# Antibody variants against a DUF5678 domain-containing protein

The binder, an antibody Fv, covers a surface of a DUF5678 domain-containing protein where hydrophobic strand residues meet helices bearing both nonpolar and charged side chains. All structures and the effects of every change are inferred from computation, not measured.

Target sequence: MKKMDKVRQEQINSDYEWLLMQNLSEYSGEWIAISERKIVARDKSLKKTIEKVKSLKLKTAPLFIKVPEGSITT

Starting binder: VH: QVQLVQSGAEVKKPGASVKVSCKASGYTFINFYMNWVRQAPRQGLEWMGMINPGNGDARYAQKFKDRVTMTRDTSTSTVYMELSSLRSEDTAVYYCARTADPGLVILGLAYWGQGTLVTVSS VL: DIVMTQTPLSLSVTPGQPASISCRSSESVDDEDGAAFLYWYLHKPGQPPQLLIYLYALQYSGVPDRFSGSGSGTDFTLKISRVEAEDVGVYYCMQSFKFPLTFGGGTKVEIK

The predicted pose of the binder on its target:
Amino acid sequence: MKKMDKVRQEQINSDYEWLLMQNLSEYSGEWIAISERKIVARDKSLKKTIEKVKSLKLKTAPLFIKVPEGSITT
Amino acid sequence: QVQLVQSGAEVKKPGASVKVSCKASGYTFINFYMNWVRQAPRQGLEWMGMINPGNGDARYAQKFKDRVTMTRDTSTSTVYMELSSLRSEDTAVYYCARTADPGLVILGLAYWGQGTLVTVSS
Amino acid sequence: DIVMTQTPLSLSVTPGQPASISCRSSESVDDEDGAAFLYWYLHKPGQPPQLLIYLYALQYSGVPDRFSGSGSGTDFTLKISRVEAEDVGVYYCMQSFKFPLTFGGGTKVEIK
Repeated sequence: MKKMDKVRQEQINSDYEWLLMQNLSEYSGEWIAISERKIVARDKSLKKTIEKVKSLKLKTAPLFIKVPEGSITT
Repeated sequence: QVQLVQSGAEVKKPGASVKVSCKASGYTFINFYMNWVRQAPRQGLEWMGMINPGNGDARYAQKFKDRVTMTRDTSTSTVYMELSSLRSEDTAVYYCARTADPGLVILGLAYWGQGTLVTVSS
Repeated sequence: DIVMTQTPLSLSVTPGQPASISCRSSESVDDEDGAAFLYWYLHKPGQPPQLLIYLYALQYSGVPDRFSGSGSGTDFTLKISRVEAEDVGVYYCMQSFKFPLTFGGGTKVEIK
């Protein structure tokens, strides 16, 4: 039996919960886009991140998050 | 699936208050801001404010600041909007609307309640 | 407050023909990186508004490919490549660059 319900689940809610479990230090100070529990685009510029997402032609809207800068603070 | 279910229509007299509820389901309630938007008859959409349901902090449009209070009850996953000192021009459909993203309105308002008609008449 | 001005106020379109709606903001809604915090909604009577376009150019989930957004700064456009009967309603632009969030006055789209 196939699990058809998972295909129709709201991806932004699921992706956010997955993201809370991830180490994002390599993305410090960047925008990231998340789809289907993967980081699919990154850039310091939101505009460039949007452009990368547009070229991917995703089925569902990805989650966009700015990763806080943390490595410089004392 | 995200659902926002609002309380029923209300008829009020000028000077009264109204409190509209918005019960959320299908997601982690405290992770996403809830907004209130209204539409008066033959008018456009008007943003009233938003609340962080995690800590209860609210931000209001200056127009409503002295008359609106937004609260939440995390045990019932419900947001409330109370508008006081009602006038006839407050007659409108009131919507709750959740952001698409957990941040401050980056992806827009993707999930809307069904609307609550509030009629203010003498 | 940022004032959003839509043109035209109404549009009467033959089915299958394109439509174009303009939204202008009283000040730039681009962030410092040039991304615009500009959104398009469709509001059908008796239903809540429906998000079509977010971040000026991205289609929200489930939105048909015939809807596209473009623009920058203060000048933005929603295009419908082939208008269908289900596209009837009032279209609103919105900005989230500054509080309060503000909507355009709406553009009514009808089938003739």

Binder residues carry the prefix VH or VL, and unprefixed residues belong to the target. Numbering runs sequentially along each chain, not by an antibody scheme. Initially, VH CDR1 meets helical Y16 and E17, VH CDR3 reaches strand residues W31, L63 and F64, and VL covers the helix around I50 and the loop at A61. Each variant is made from the reference, the best design so far, and compared with it.

1. VL G34S replaces a glycine grazing K47, and VL L58F a CDR2 leucine resting against I50, K54 and F64. Does this variant retain less predicted affinity than the reference? Yes, far less. No reliable binding arrangement emerges. A rigid ring may crowd the leucine's site, or the loop may need glycine's flexibility.

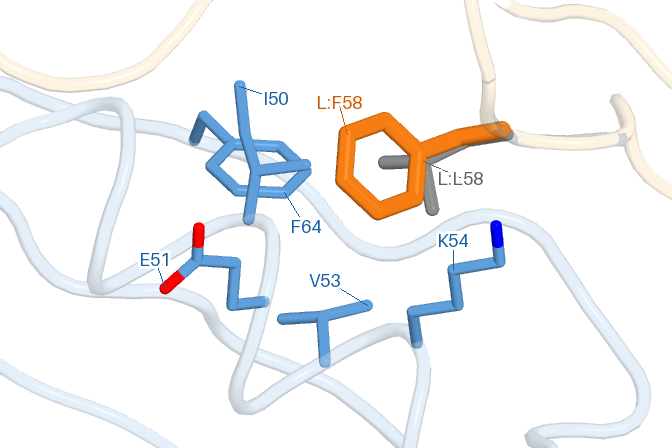
VL L58F on the reference pose near I50, K54 and F64, with the old side chain gray, the new one orange and target residues blue. In every panel, a dashed line is a polar contact in that particular model; the text goes by what most predictions agree on, which may be fewer bonds.

2. VL D31G and VL D33E alter CDR1 aspartates that respectively brush L46 and lie against S45. What do they do to modelled binding? They impair it greatly. The binder's position becomes uncertain. Glycine may loosen the loop, while glutamate keeps the charge but could reach too far.

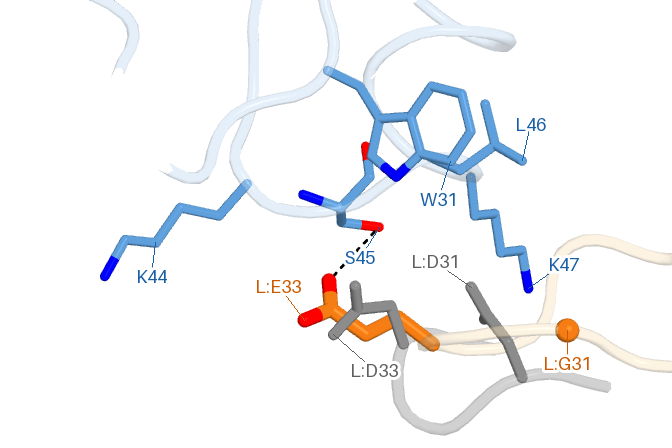
VL D31G and VL D33E beside S45, L46 and K47.

3. VH I106F enlarges a CDR3 residue lying on W31, and VL D31A trims the aspartate near L46. Is the prediction a gain, a loss or neutral for binding? A loss. With no dependable structure, there is no evidence that the new ring stacks on W31, and either change could be responsible.

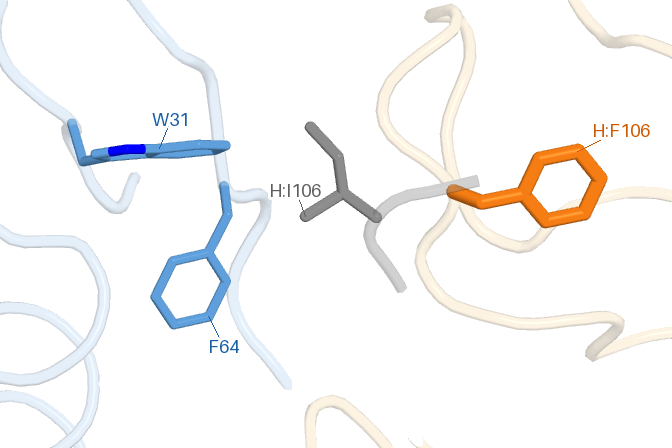
VH I106F with W31 and F64.

4. VH T28N replaces a CDR1 threonine hydrogen-bonded to E17, and VL G34L the glycine near K47. Is this variant expected to outperform the reference at binding? No, it falls far short. Its contacts cannot be assigned. Leucine may crowd the helix, and asparagine may not reproduce the hydroxyl's bond.

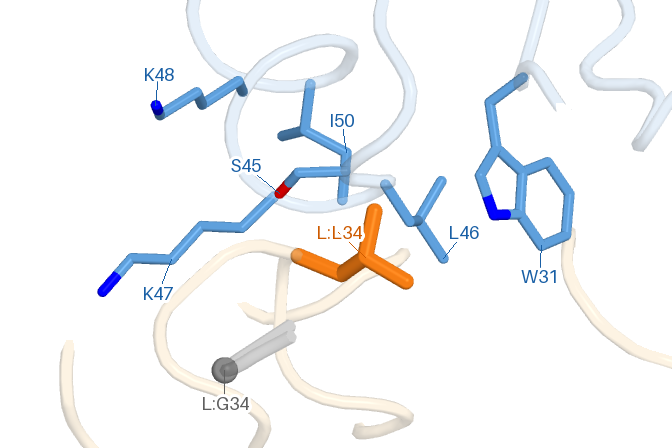
VL G34L on the reference pose near L46, K47 and I50.

5. VH L107V shortens a CDR3 leucine touching F64, and VL G34D puts an acid at the glycine beside K47. Is less affinity predicted? Yes, less. The complex is too uncertain to show a salt bridge to K47. Valine may fall short of F64, or losing glycine may strain the loop.

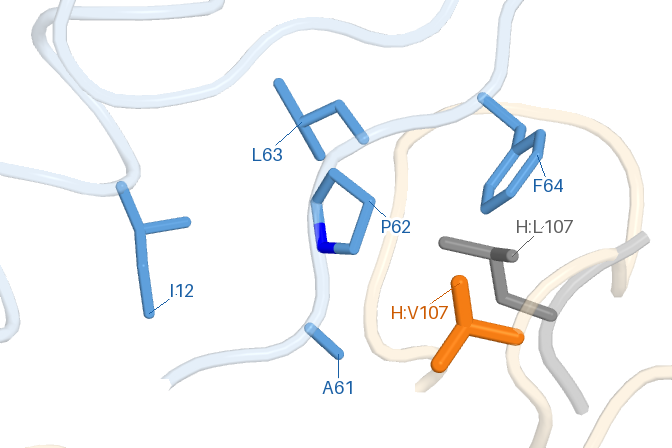
VH L107V near P62, L63 and F64.

6. VH L107R changes the same leucine on F64, and VL F37Y adds a hydroxyl to a CDR1 ring against L46. How does computed binding respond? It weakens. No trustworthy placement results. Both changes bring polar groups to hydrophobic contacts, where shedding water is probably costly.

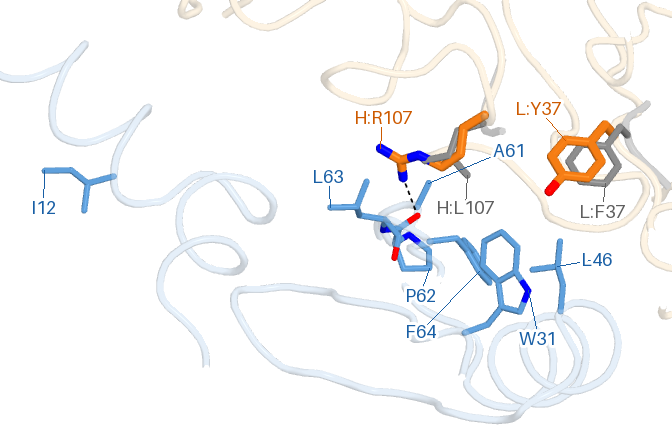
VH L107R and VL F37Y with W31, L46 and F64.

7. VH T28S alters the threonine bonded to E17, and VH N31Y a CDR1 asparagine against Y16. Gain, loss or neutral for predicted binding? Gain, and this variant becomes the reference. Serine keeps the hydrogen bond, while tyrosine spans Y16 and L20. Elsewhere, VH I106 gains F64 and VL S61 loses T60. The ring's broader coverage of the helix is a plausible cause, though neither change is tested alone.

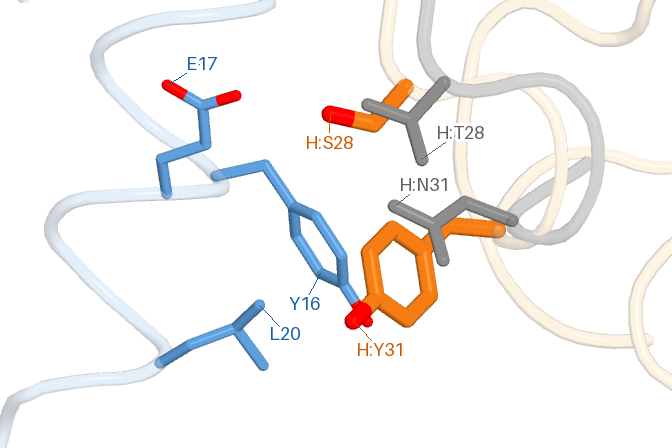
VH N31Y and VH T28S facing Y16, E17 and L20.

8. VH S28T restores threonine at the E17 hydrogen bond, and VH A100L enlarges a CDR3 alanine skimming L63. Does modelled binding surpass the reference? No, it is poorer. The bond persists, leucine still only skims L63, and VH D101 now rests against L63. These contacts do not explain the decline.

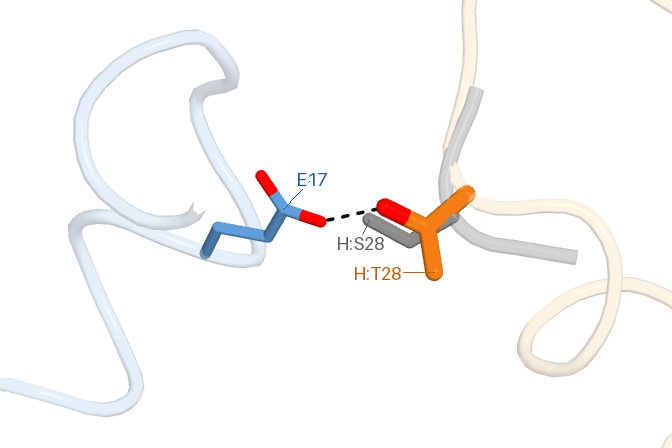
VH S28T beside E17.

9. VH S28T, at the serine bonded to E17, now accompanies VL A57S, at a CDR2 alanine grazing K54. Does this variant retain less predicted affinity? Yes, much less. The binder cannot be placed with confidence, leaving the cause unclear.

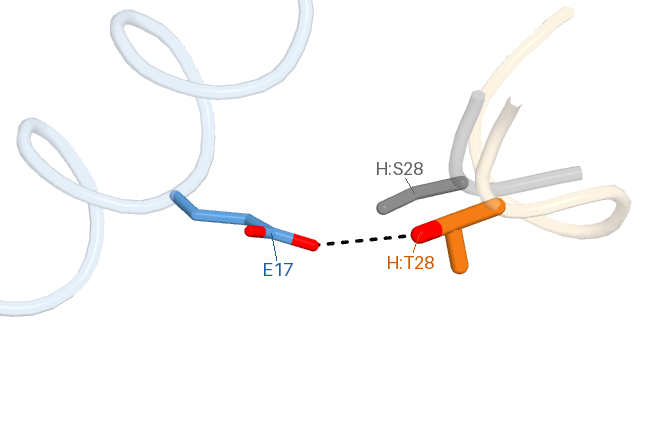
VH S28T and target residue E17.

10. VH S28K replaces the serine bonded to E17, and VH I106L reshapes a side chain nestled among W31, L46 and F64. What is the expected effect on binding? Severe impairment. No reliable structure supports a pairing of lysine with E17. Lysine may be too long, or the hydrophobic cluster may prefer isoleucine's branching.

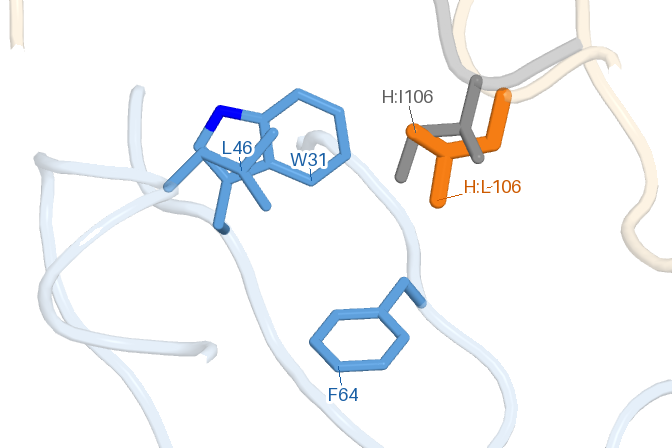
VH I106L among W31, L46 and F64.

11. VH Y111D replaces a CDR3 tyrosine against Q9, and VL G34N the glycine near K47. Is computed binding a gain, a loss or neutral? A large loss. The new contacts are uncertain. Removing the ring may cost packing, but this is also another unfavorable variant lacking VL G34, suggesting that glycine matters there.

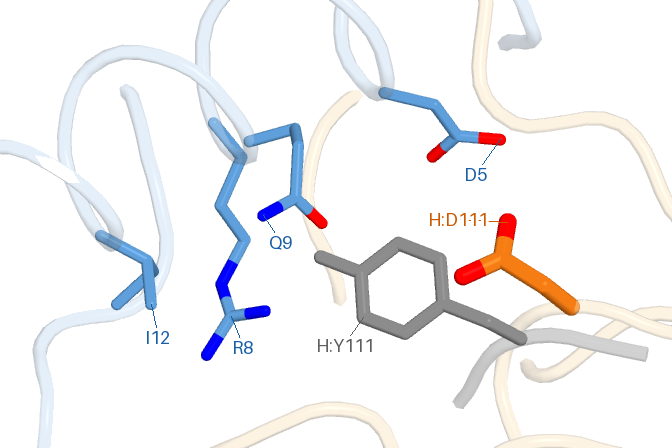
VH Y111D near R8, Q9 and I12.

12. VH I30T changes a CDR1 residue with no lasting target contact, and VL A57S the alanine near K54. Is this variant predicted to outperform the reference? No, it underperforms. Threonine likewise finds no steady partner, and serine only brushes I50 and K54. A hydroxyl may suit this edge poorly, consistent with variant 9, but the contacts settle little.

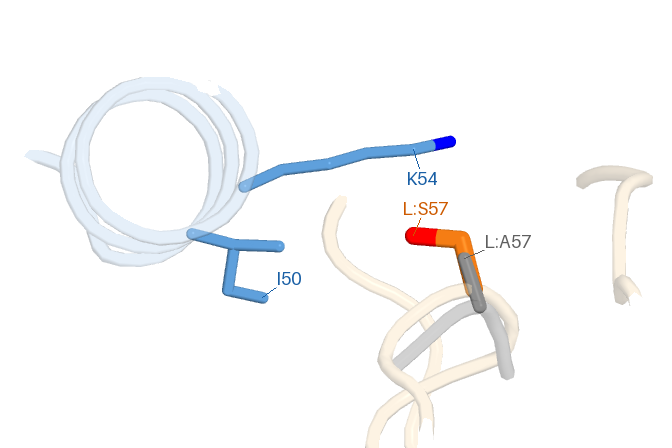
VL A57S beside I50 and K54.

13. VH P102V replaces a CDR3 proline against Y16 and I65, and VL Y56M a CDR2 tyrosine lightly touching K47 and I50. Is less affinity expected? Yes, far less. No convincing complex emerges. Proline may hold its loop in shape, although losing the tyrosine could also contribute.

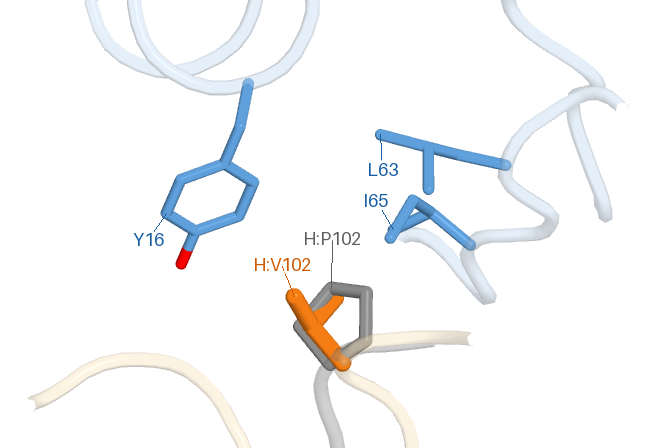
VH P102V with Y16, L63 and I65.

14. VH A100L enlarges the alanine skimming L63, and VH D101Q replaces a neighboring aspartate hydrogen-bonded to the F64 backbone. What happens to predicted binding? It improves, and both changes enter the reference. Glutamine keeps the backbone bond and also lies against L63 and F64, while leucine has no consistent contact. VH S28 loses its E17 bond, VH Y31 loses L20, and VH P102 loses I65. A longer, neutral side chain probably suits this hydrophobic strand better than aspartate, though glutamine's contribution is not isolated.

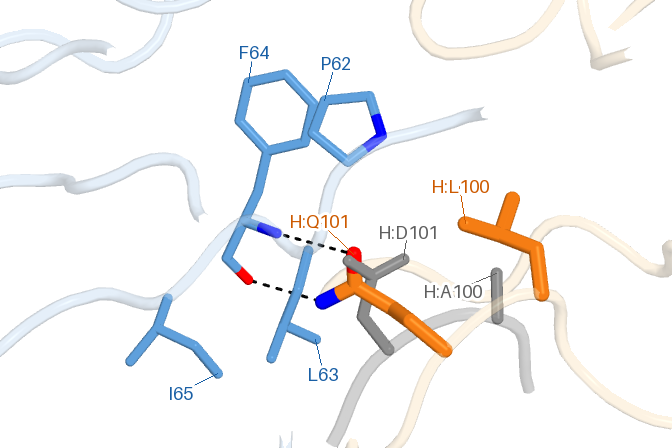
VH D101Q and VH A100L along P62, L63, F64 and I65.

15. VH S28T changes a serine now only grazing N13 and E17, and VH G108A a CDR3 glycine without a steady target partner. Gain, loss or neutral for modelled binding? Gain, making this the reference. Threonine hydrogen-bonds to N13 through both backbone and side chain, while VH Y31 settles against N13 and E17 and bonds to E17. Alanine may stiffen CDR3. Since VH S28T also appears in poorer variants, any benefit from it seems to depend on its surroundings.

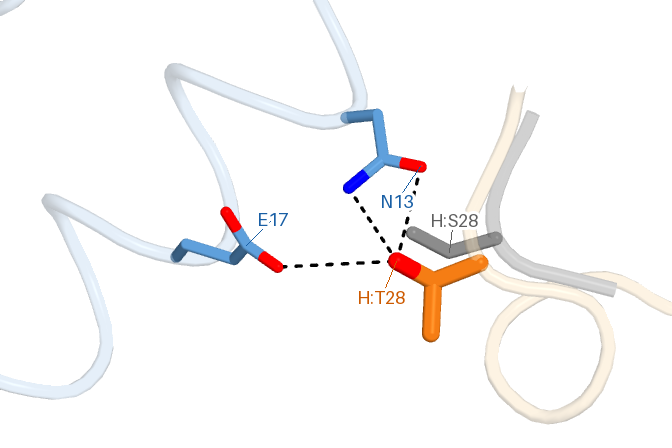
VH S28T with N13 and E17.

16. VH Y27M replaces a CDR1 tyrosine brushing E10 and N13, and VL D33S the aspartate against S45. Does this variant outperform the reference in predicted binding? No, they perform about alike, and the reference stays. Methionine grazes N13, while serine keeps S45 and bonds to the backbone of L46 and K47. VH F32 loses I12, which may offset the added bonds.

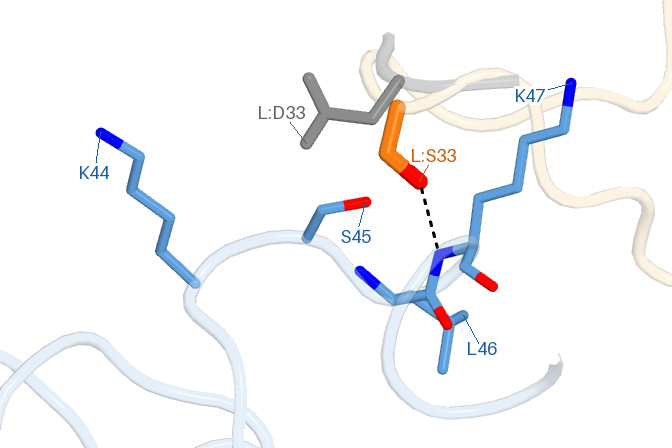
VL D33S beside S45, L46 and K47.

17. VH V105P replaces a CDR3 valine on W31, and VL Y60F removes the hydroxyl from a CDR2 tyrosine on A61. Does this variant retain less computed affinity? No, about the same, and neither change is kept. Both contacts become glancing, suggesting that close packing matters little at these positions.

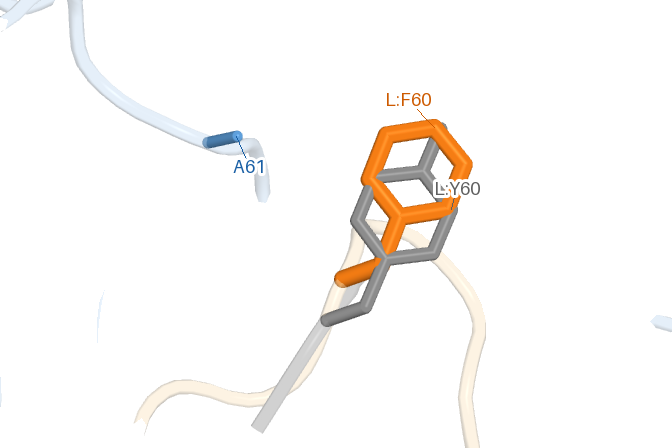
VL Y60F beside A61.

The best design is variant 15, with a confidently modelled interface and far better predicted binding than the start. It carries VH N31Y, VH A100L, VH D101Q and VH G108A, with VH position 28 back at threonine.

Final binder: VH: QVQLVQSGAEVKKPGASVKVSCKASGYTFIYFYMNWVRQAPRQGLEWMGMINPGNGDARYAQKFKDRVTMTRDTSTSTVYMELSSLRSEDTAVYYCARTLQPGLVILALAYWGQGTLVTVSS VL: DIVMTQTPLSLSVTPGQPASISCRSSESVDDEDGAAFLYWYLHKPGQPPQLLIYLYALQYSGVPDRFSGSGSGTDFTLKISRVEAEDVGVYYCMQSFKFPLTFGGGTKVEIK

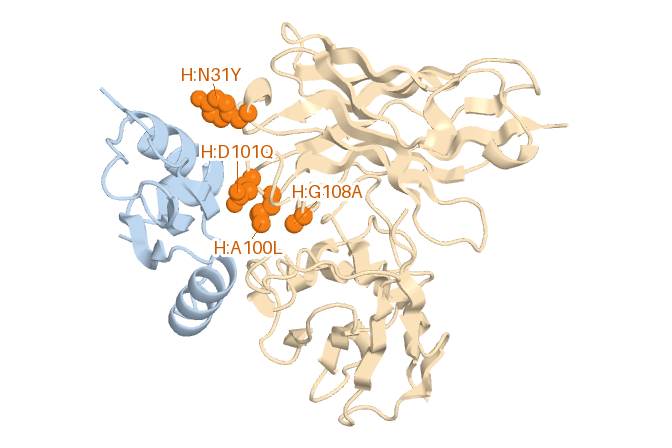
The final complex, with the target pale blue, the binder pale orange and side chains that differ from the start as orange spheres.

Along the helix bearing N13, Y16 and E17, the predictions favor a small hydrogen-bonding residue at VH T28 and aromatics at VH Y31 and VH F32, with VH P102 against Y16. Nearby, VH R98 forms a salt bridge with E10, VH Y111 rests on the same glutamate, and VH L100 reaches I12 and A61 in the final model.

At the strand, they favor neutral VH Q101, which combines packing with a bond to the F64 backbone. Aliphatic VH I106, VL L55 and VL L58 surround F64, and the two leucines also cover I50. Nonpolar VL A35 and VL F37 meet L46, while VL S61 bonds to the A61 backbone.

Because the changes come in pairs, individual cautions are tentative. The predictions favor keeping VL G34, VL D31, VL A57 and VH P102, and avoiding larger rings, altered branching or added charge in the hydrophobic cluster around F64.